The target is a DUF2769 domain-containing protein from Methanomassiliicoccales.

Target sequence: MVMAEIDMERFESEIRRLNALPPEEHEAWVRSMTELCRCPDCATYTECNLRNRELLFCYLGRSEGCEMPSRTCDCPVCLVTDELGLKFSFYCRMGPEKLLRE

Starting minibinder: QSRRRLIRNTREVMAFFREVVDEIESPAELRSMINYVDHVLNKTRNMRHPEILELRRELRELRRRLARRLEEVRRRQ

Co-folded model of the target and the binder:
């Protein structure tokens, strides 16, 4: 019971905290999450994504200009999932966690 | 507006899940897909609009397919 509530509240509380950060602190947080992001090593990640420097789809949003063919997804084992309490996957194709929860 | 956006976004995700389900070999990935389906089912549990009832029927059908795939993958290890 409490554990399930913690998972749902973690994402919501983290988003509230991040939205309240000064821009410089928010940018620093994004850079730190980019270091944890495993999307560049995922089979779904393409050369197009690399050239456009697209990362952290779970937070920043899906790819806007790259075709990303259907493949497996590494998000469930990504460290960012633990940091944000993410519950879904395929964010690079479907959009960020916040949007999927709406 | 909110209802139409919900239905549209959900159907887009469902179409993608149908496209990829037979390619997924990871129980964790399949679990996360089921989590999404369960999220939408929970969110819509008290909604009675005909389009929502149809969406829920489709979601339950997809959930069964995902669950069967998850069982297949677990048997293979």
């Amino acid at each position: 019971m409490v554990m399930a509530e913690i998972d749902m509240e973690r994402f919501e509380s983290e988003i509230r905290r991040l939205n309240a950060l000064p821009p410089e602190e928010h940018e620093a947080w994004v850079r730190s999450m980019t270091e944890l992001c495993r999307c560049p090593d995922c089979a779904t990640y393409t050369e197009c994504n690399l050239r456009n420097r697209e990362l952290l789809f779970c937070y920043l949003g899906r790819s806007e200009g790259c075709e990303m063919p259907s493949r497996t997804c590494d998000c469930p084992v990504c460290l960012v999932t633990d940091e944000l309490g993410l519950k879904f996957s395929f964010y690079c194709r479907m959009g960020p966690e916040k949007l999927l929860r709406e | 507006q909110s209802r139409r956006r919900l239905i549209r976004n959900t159907r887009e995700v469902m179409a993608f899940f149908r496209e990829v389900v037979d390619e997924i070999e990871s129980p964790a990935e399949l679990r996360s897909m089921i989590n999404y389906v369960d999220h939408v089912l929970n969110k819509t549990r008290n909604m009675r609009h005909p389009e929502i009832l149809e969406l829920r029927r489709e979601l339950r059908e997809l959930r069964r397919r995902l669950a069967r795939r998850l069982e297949e993958v677990r048997r293979r290890q």

All structures and outcomes here come from a prediction model rather than from measurement, so real binding may differ.

The first step is S32->W in the binder's second helix, where the serine lies against target F88 and hydrogen-bonds to target S89. The variant is predicted to bind far worse than the start, which remains the running best. The model cannot place it on the target with confidence, so there are no new contacts to interpret. Tryptophan may simply be too large for this spot.

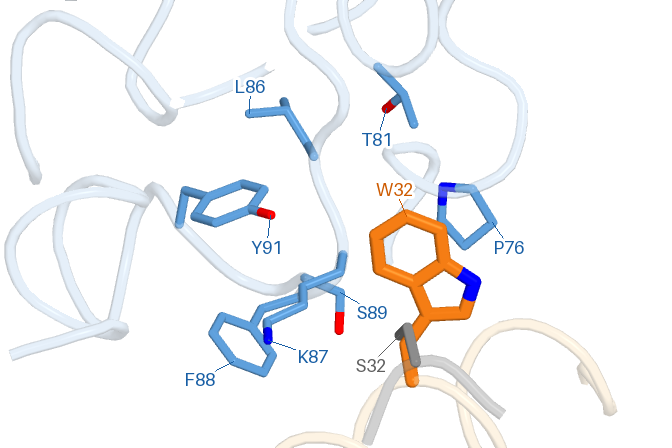
S32->W near target P76, K87, F88 and S89, with the old side chain in gray, the new one in orange and target residues in blue. Throughout, dashed lines are the polar contacts of just the one model drawn; the text follows the consensus of the predictions, so the two can differ.

Next comes F16->Y in the first helix. The binder's phenylalanine rests against target F90, R93 and M94. Predicted affinity falls, and F16 stays. The tyrosine still reaches R93 and M94 but loses F90, which suggests that the added hydroxyl is hard to accommodate and shifts the ring away from its aromatic partner.

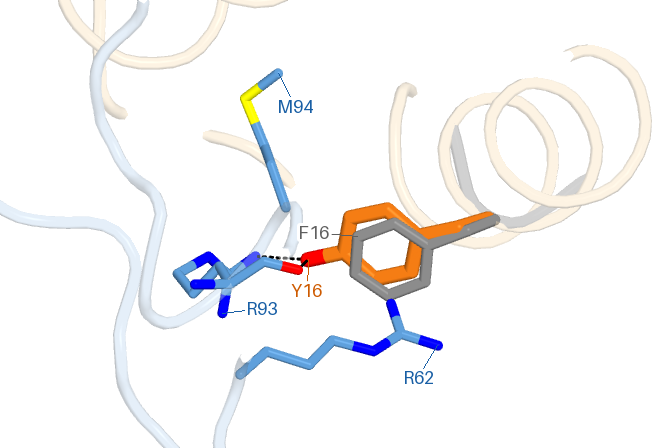
F16->Y beside target R62, R93 and M94, with the old binder superimposed on the new pose.

K43->G removes a second-helix side chain that leans on target E102 and hydrogen-bonds to its backbone. This is expected to reduce affinity, so the start is retained. Glycine makes no lasting contact with the target. It is also a poor helix former, so the cost could come from the missing contact, a floppier helix, or both.

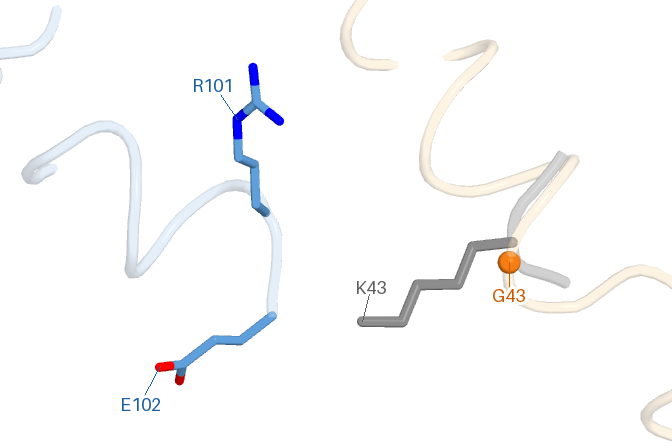
K43->G with target R101 and E102.

In the first helix, binder N9 only grazes target L99. With N9->R, the design is predicted to bind better and becomes the running best. The arginine lies along target L99, L100 and E102 and hydrogen-bonds to the backbones of L99 and E102, while binder K43 gives up its own hydrogen bond to E102. A target helix ends here, and helix ends of this kind expose carbonyl oxygens, which probably suit a long, positively charged donor.

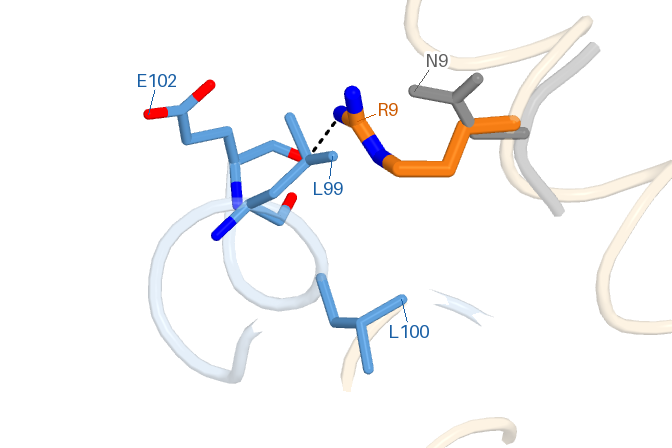
N9->R with target L99, L100 and E102.

With R9 carried forward, the next mutation is R18->Y, at a first-helix position that has no stable contact with the target. Predicted affinity is about the same, and the mutation is not kept. The tyrosine does not engage the target either, which likely explains why such a different side chain matters so little.

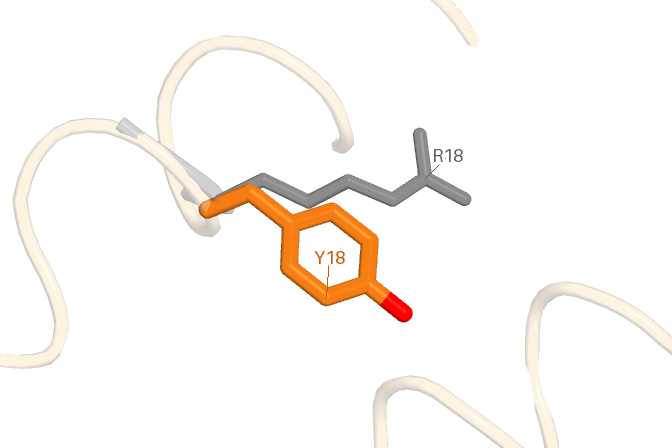
R18->Y, with no target residue near enough to be shown.

E29->R reverses a charge in the second helix, where the glutamate touches target T72 and C73 and hydrogen-bonds to the C73 backbone. By the model, the variant is far less likely to bind, and it is dropped. The arginine keeps those interactions and adds target F90, and binder E19 gains a backbone hydrogen bond to target R71. However, binder R9 loses its hydrogen bond to target L99 and its contact with L100. The local contacts do not explain so large a fall, though a long cation near target R71 may be unfavorable.

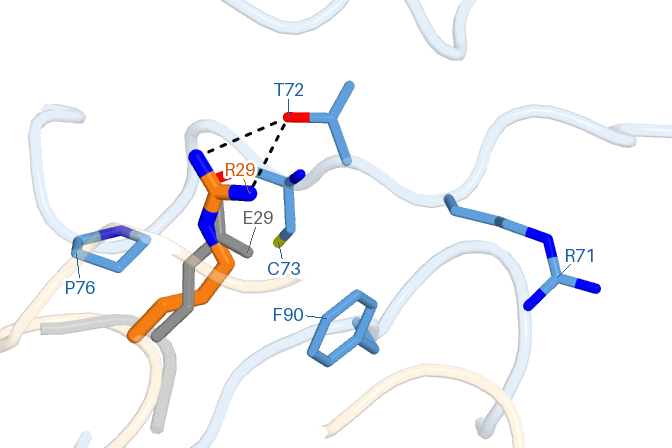
E29->R among target R71, T72, C73, P76 and F90.

R9->Y replaces the binder arginine that runs along target L99, L100 and E102 and bonds to the backbone there. This is predicted to diminish binding sharply, so R9 stays. The tyrosine still touches L99 and L100, but it hydrogen-bonds to the backbone of target M94 instead and loses E102. Binder K43 recovers its bond to E102, apparently without making up the difference. A neutral ring seems a poor substitute for arginine's charge and flexible reach.

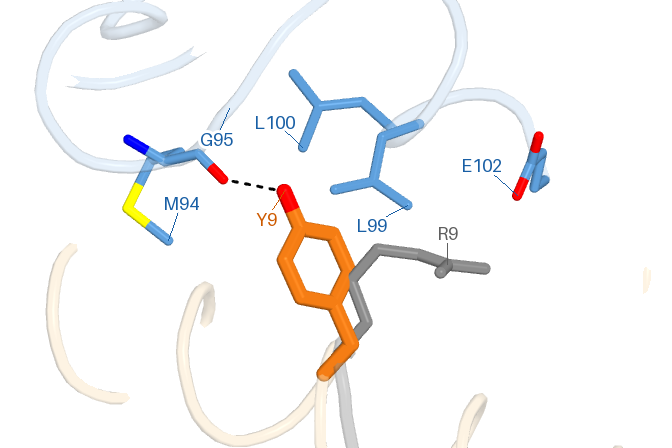
R9->Y with target M94, G95, L99, L100 and E102.

The next step, F17->Y, alters a first-helix residue with no consistent target contact. Predicted affinity rises, and the running best now carries R9 and Y17. The tyrosine only brushes target S89 and F90, too little to account clearly for the gain. Its hydroxyl may suit the partly exposed rim of the interface, but that is a guess.

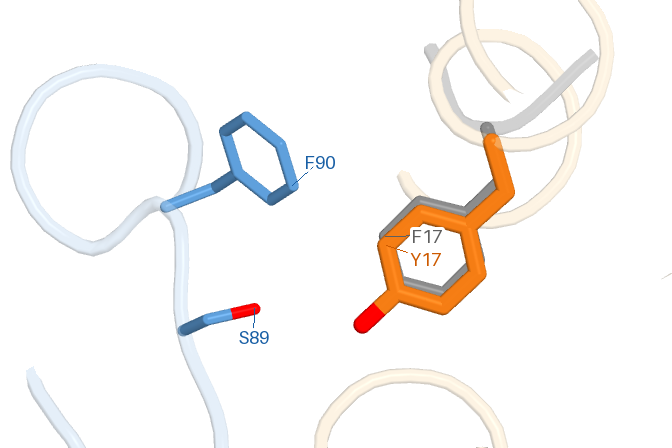
F17->Y near target S89 and F90.

Binder E23, in the first helix, forms a salt bridge with target R71, and E23->A takes its charge away. The variant is predicted to bind about as well as the running best, which keeps E23. Alanine hardly reaches R71, and binder E29 loses contact with target T72. The salt bridge appears to contribute little, as is common when water can solvate both charges.

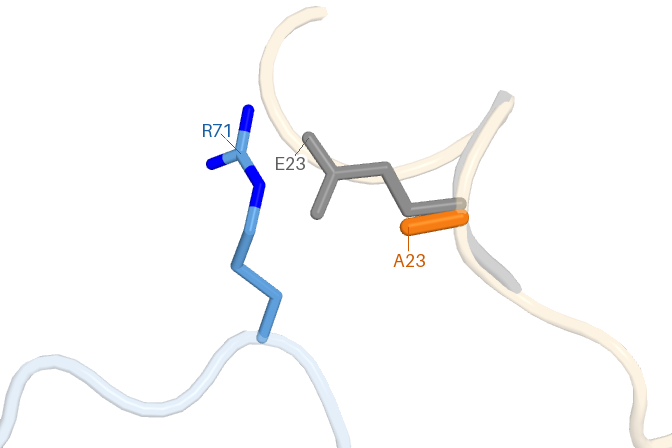
E23->A opposite target R71.

R9->L puts a hydrophobic residue in place of the arginine, which contacts target L99, L100 and E102 and hydrogen-bonds to the L99 and E102 backbones. The mutation is expected to reduce affinity and is set aside. Leucine merely skims target M94, L99 and L100, while binder K43 again picks up the E102 hydrogen bond. Although the target offers leucines here, a shorter side chain with no donor groups seems unable to do arginine's job.

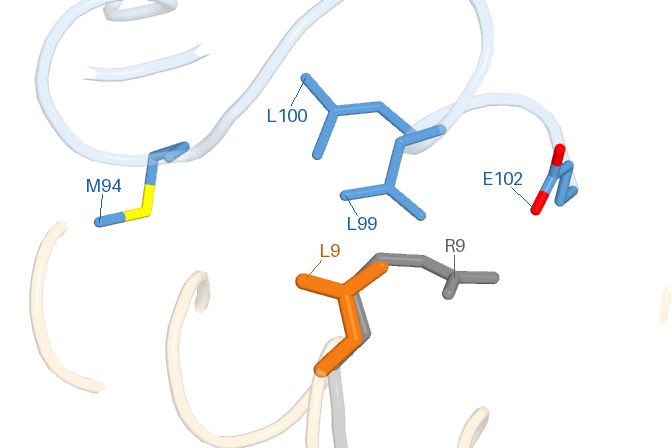
R9->L with target M94, L99, L100 and E102.

F16->S swaps the binder ring that sits on target F90, R93 and M94 for a small polar group. Predicted affinity falls steeply, and the running best is unchanged. Serine hydrogen-bonds to R93 and touches M94, but no longer meets F90. Other contacts shift too: binder Y17 settles on F90 and binder E19 on target S70, while binder E19 and E23 lose their salt bridges to target R71 and binder R9 stops packing against target E102. Together with the tyrosine result, this suggests that the patch needs a large, fully nonpolar ring.

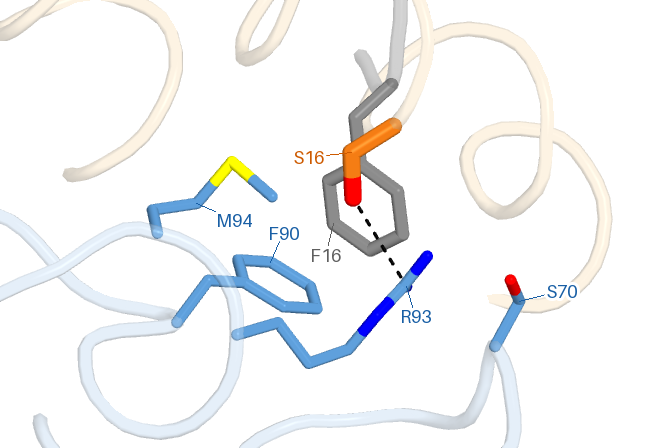
F16->S with target S70, F90, R93 and M94.

E23->Q keeps the length of the binder glutamate that pairs with target R71 but makes it neutral. Predicted binding is essentially unchanged, so E23 remains. The glutamine hydrogen-bonds to the backbone of target S70. Binder E19 trades its R71 salt bridge for a hydrogen bond to S70, and binder V20 also comes to touch S70. This edge of the interface seems to accept alternative polar arrangements of similar worth.

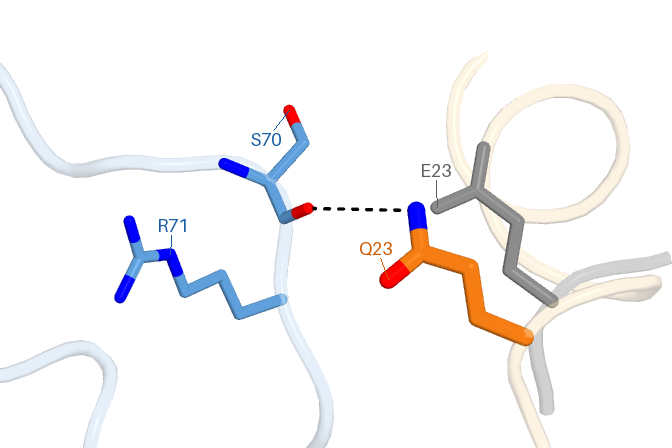
E23->Q beside target S70 and R71.

In the running best, binder E29 touches target T72, C73 and F90 and hydrogen-bonds to the C73 backbone. E29->V is predicted to boost binding, and V29 joins R9 and Y17 in the new running best. Valine gives up the hydrogen bond and nestles against target C73, P76 and F90. Elsewhere, binder E19 gains a backbone hydrogen bond to target R71, and binder R9 loses its bond to target L99 and its packing against E102. The patch around the valine is largely nonpolar, so a compact hydrophobic group probably fits better than either glutamate or arginine, whose charges are costly to bury.

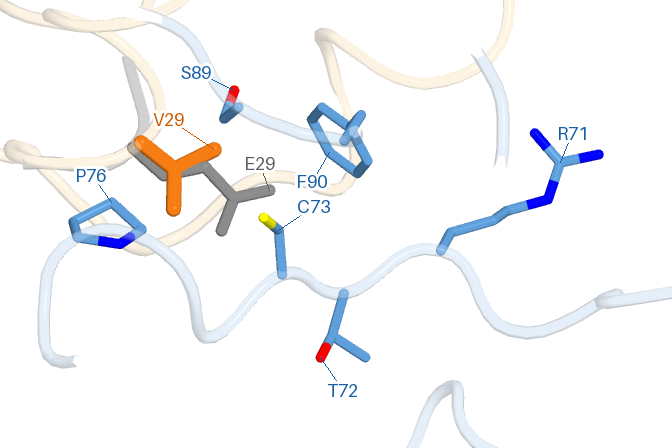
E29->V among target T72, C73, P76 and F90.

E19->T changes a first-helix residue that now meets target R71 through a backbone hydrogen bond. By the model, the variant is about as likely to bind as the running best, and it is not adopted. Threonine makes the same bond, consistent with an interaction that depends little on the binder's side chain.

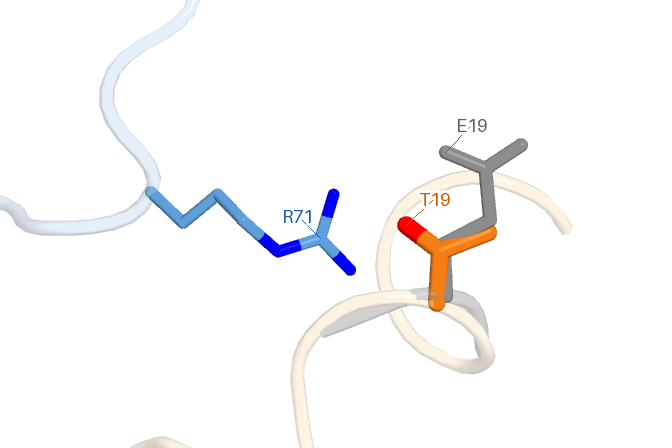
E19->T next to target R71.

S32->H revisits the binder serine that touches target F88 and hydrogen-bonds to S89. Predicted affinity holds roughly level, and S32 stays. Histidine contacts target P76, K87 and F88, and replaces the S89 bond with hydrogen bonds to the K87 and F88 backbones. The new interactions presumably just offset the lost one and the cost of fitting a larger group. At least in this background, the site has room for a modest polar ring, although it did not accept tryptophan in the starting design.

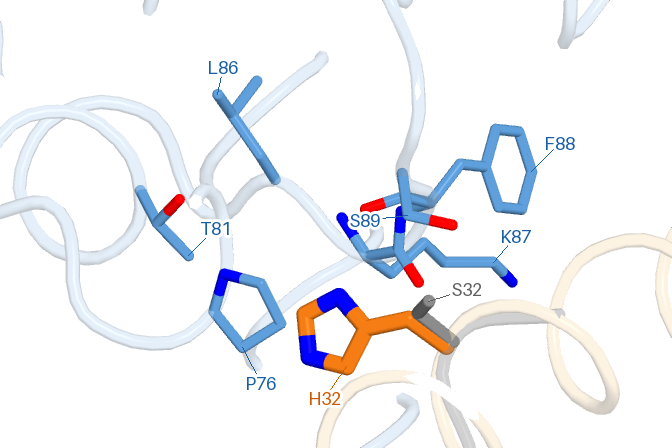
S32->H with target P76, K87, F88 and S89.

V21->I slightly enlarges a first-helix residue that has no persistent contact with the target. The mutation is expected to leave affinity about where it is, so V21 is retained. Isoleucine also stays clear of the target. Binder R9 regains its hydrogen bond to the target L99 backbone, with no evident benefit.

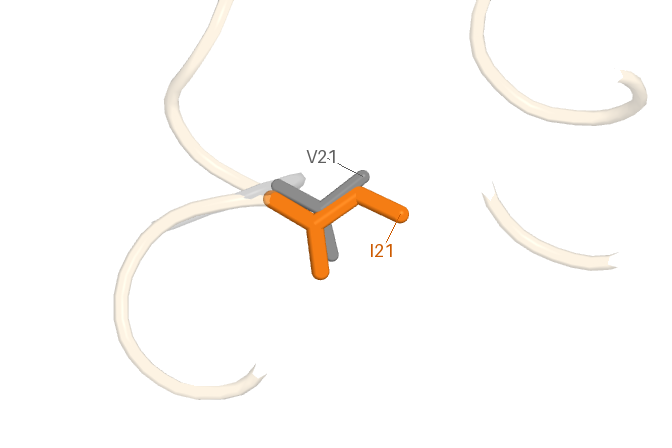
V21->I, with no target residue close enough to draw.

E23->D shortens the binder acid that forms the salt bridge to target R71. The variant is predicted to bind much as before, and the running best stands. Aspartate keeps the salt bridge and also lies against R71. Since alanine, glutamine and aspartate all fare like glutamate, neither charge nor length appears to matter much here.

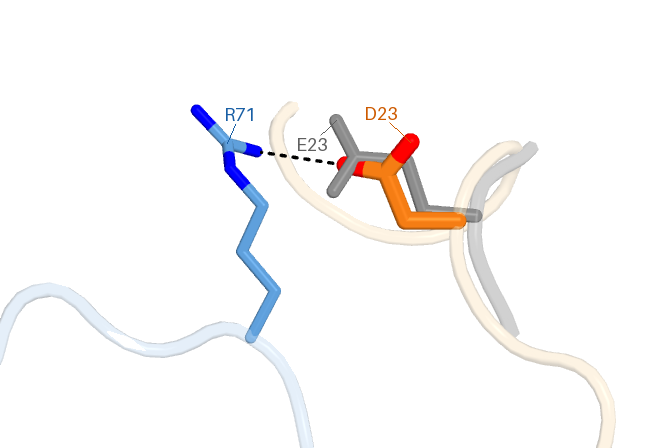
E23->D facing target R71.

The best design overall carries N9->R, F17->Y and E29->V. It is predicted to bind far better than the start, and the model is confident in its interface.

Final sequence: QSRRRLIRRTREVMAFYREVVDEIESPAVLRSMINYVDHVLNKTRNMRHPEILELRRELRELRRRLARRLEEVRRRQ

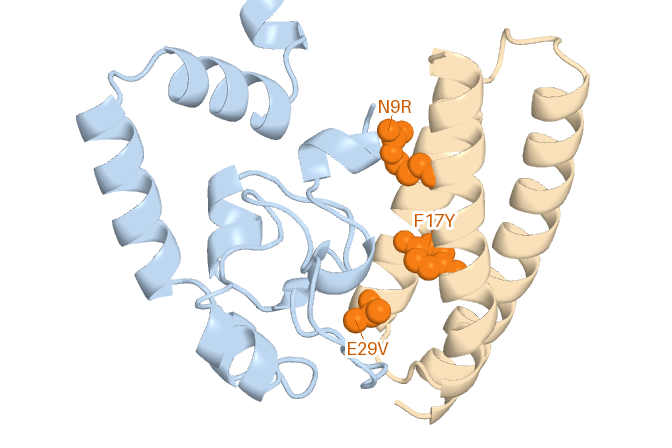
The final complex, with the target in pale blue, the binder in pale orange and the side chains that differ from the start as orange spheres.

For this target, the predictions favor two helices that cover the nonpolar surface around target P76, F88, F90 and M94. Binder position 16 prefers phenylalanine against target F90, R93 and M94, and position 29 prefers a compact hydrophobic residue such as valine against target C73, P76 and F90. Binder V13, A28, M33 and Y36 complete this face, while binder N35 and H39 hydrogen-bond to the target backbone and binder E12 pairs with target R62. These supporting positions were never varied, so their roles rest on the modelled structure alone.

Around that core, the predictions favor arginine at binder position 9, reaching the target backbone near E102, and lysine over glycine at 43. Tyrosine is preferred to phenylalanine at 17, for unclear reasons, and position 32 accepts a small or medium hydrogen-bonding residue such as serine or histidine. Binder positions 18, 19, 21 and 23 tolerate the substitutions tried. The choices the model disfavors are tryptophan at 32, tyrosine or serine at 16, a charged residue at 29 (especially arginine), glycine at 43, and asparagine, leucine or tyrosine in place of the arginine at 9.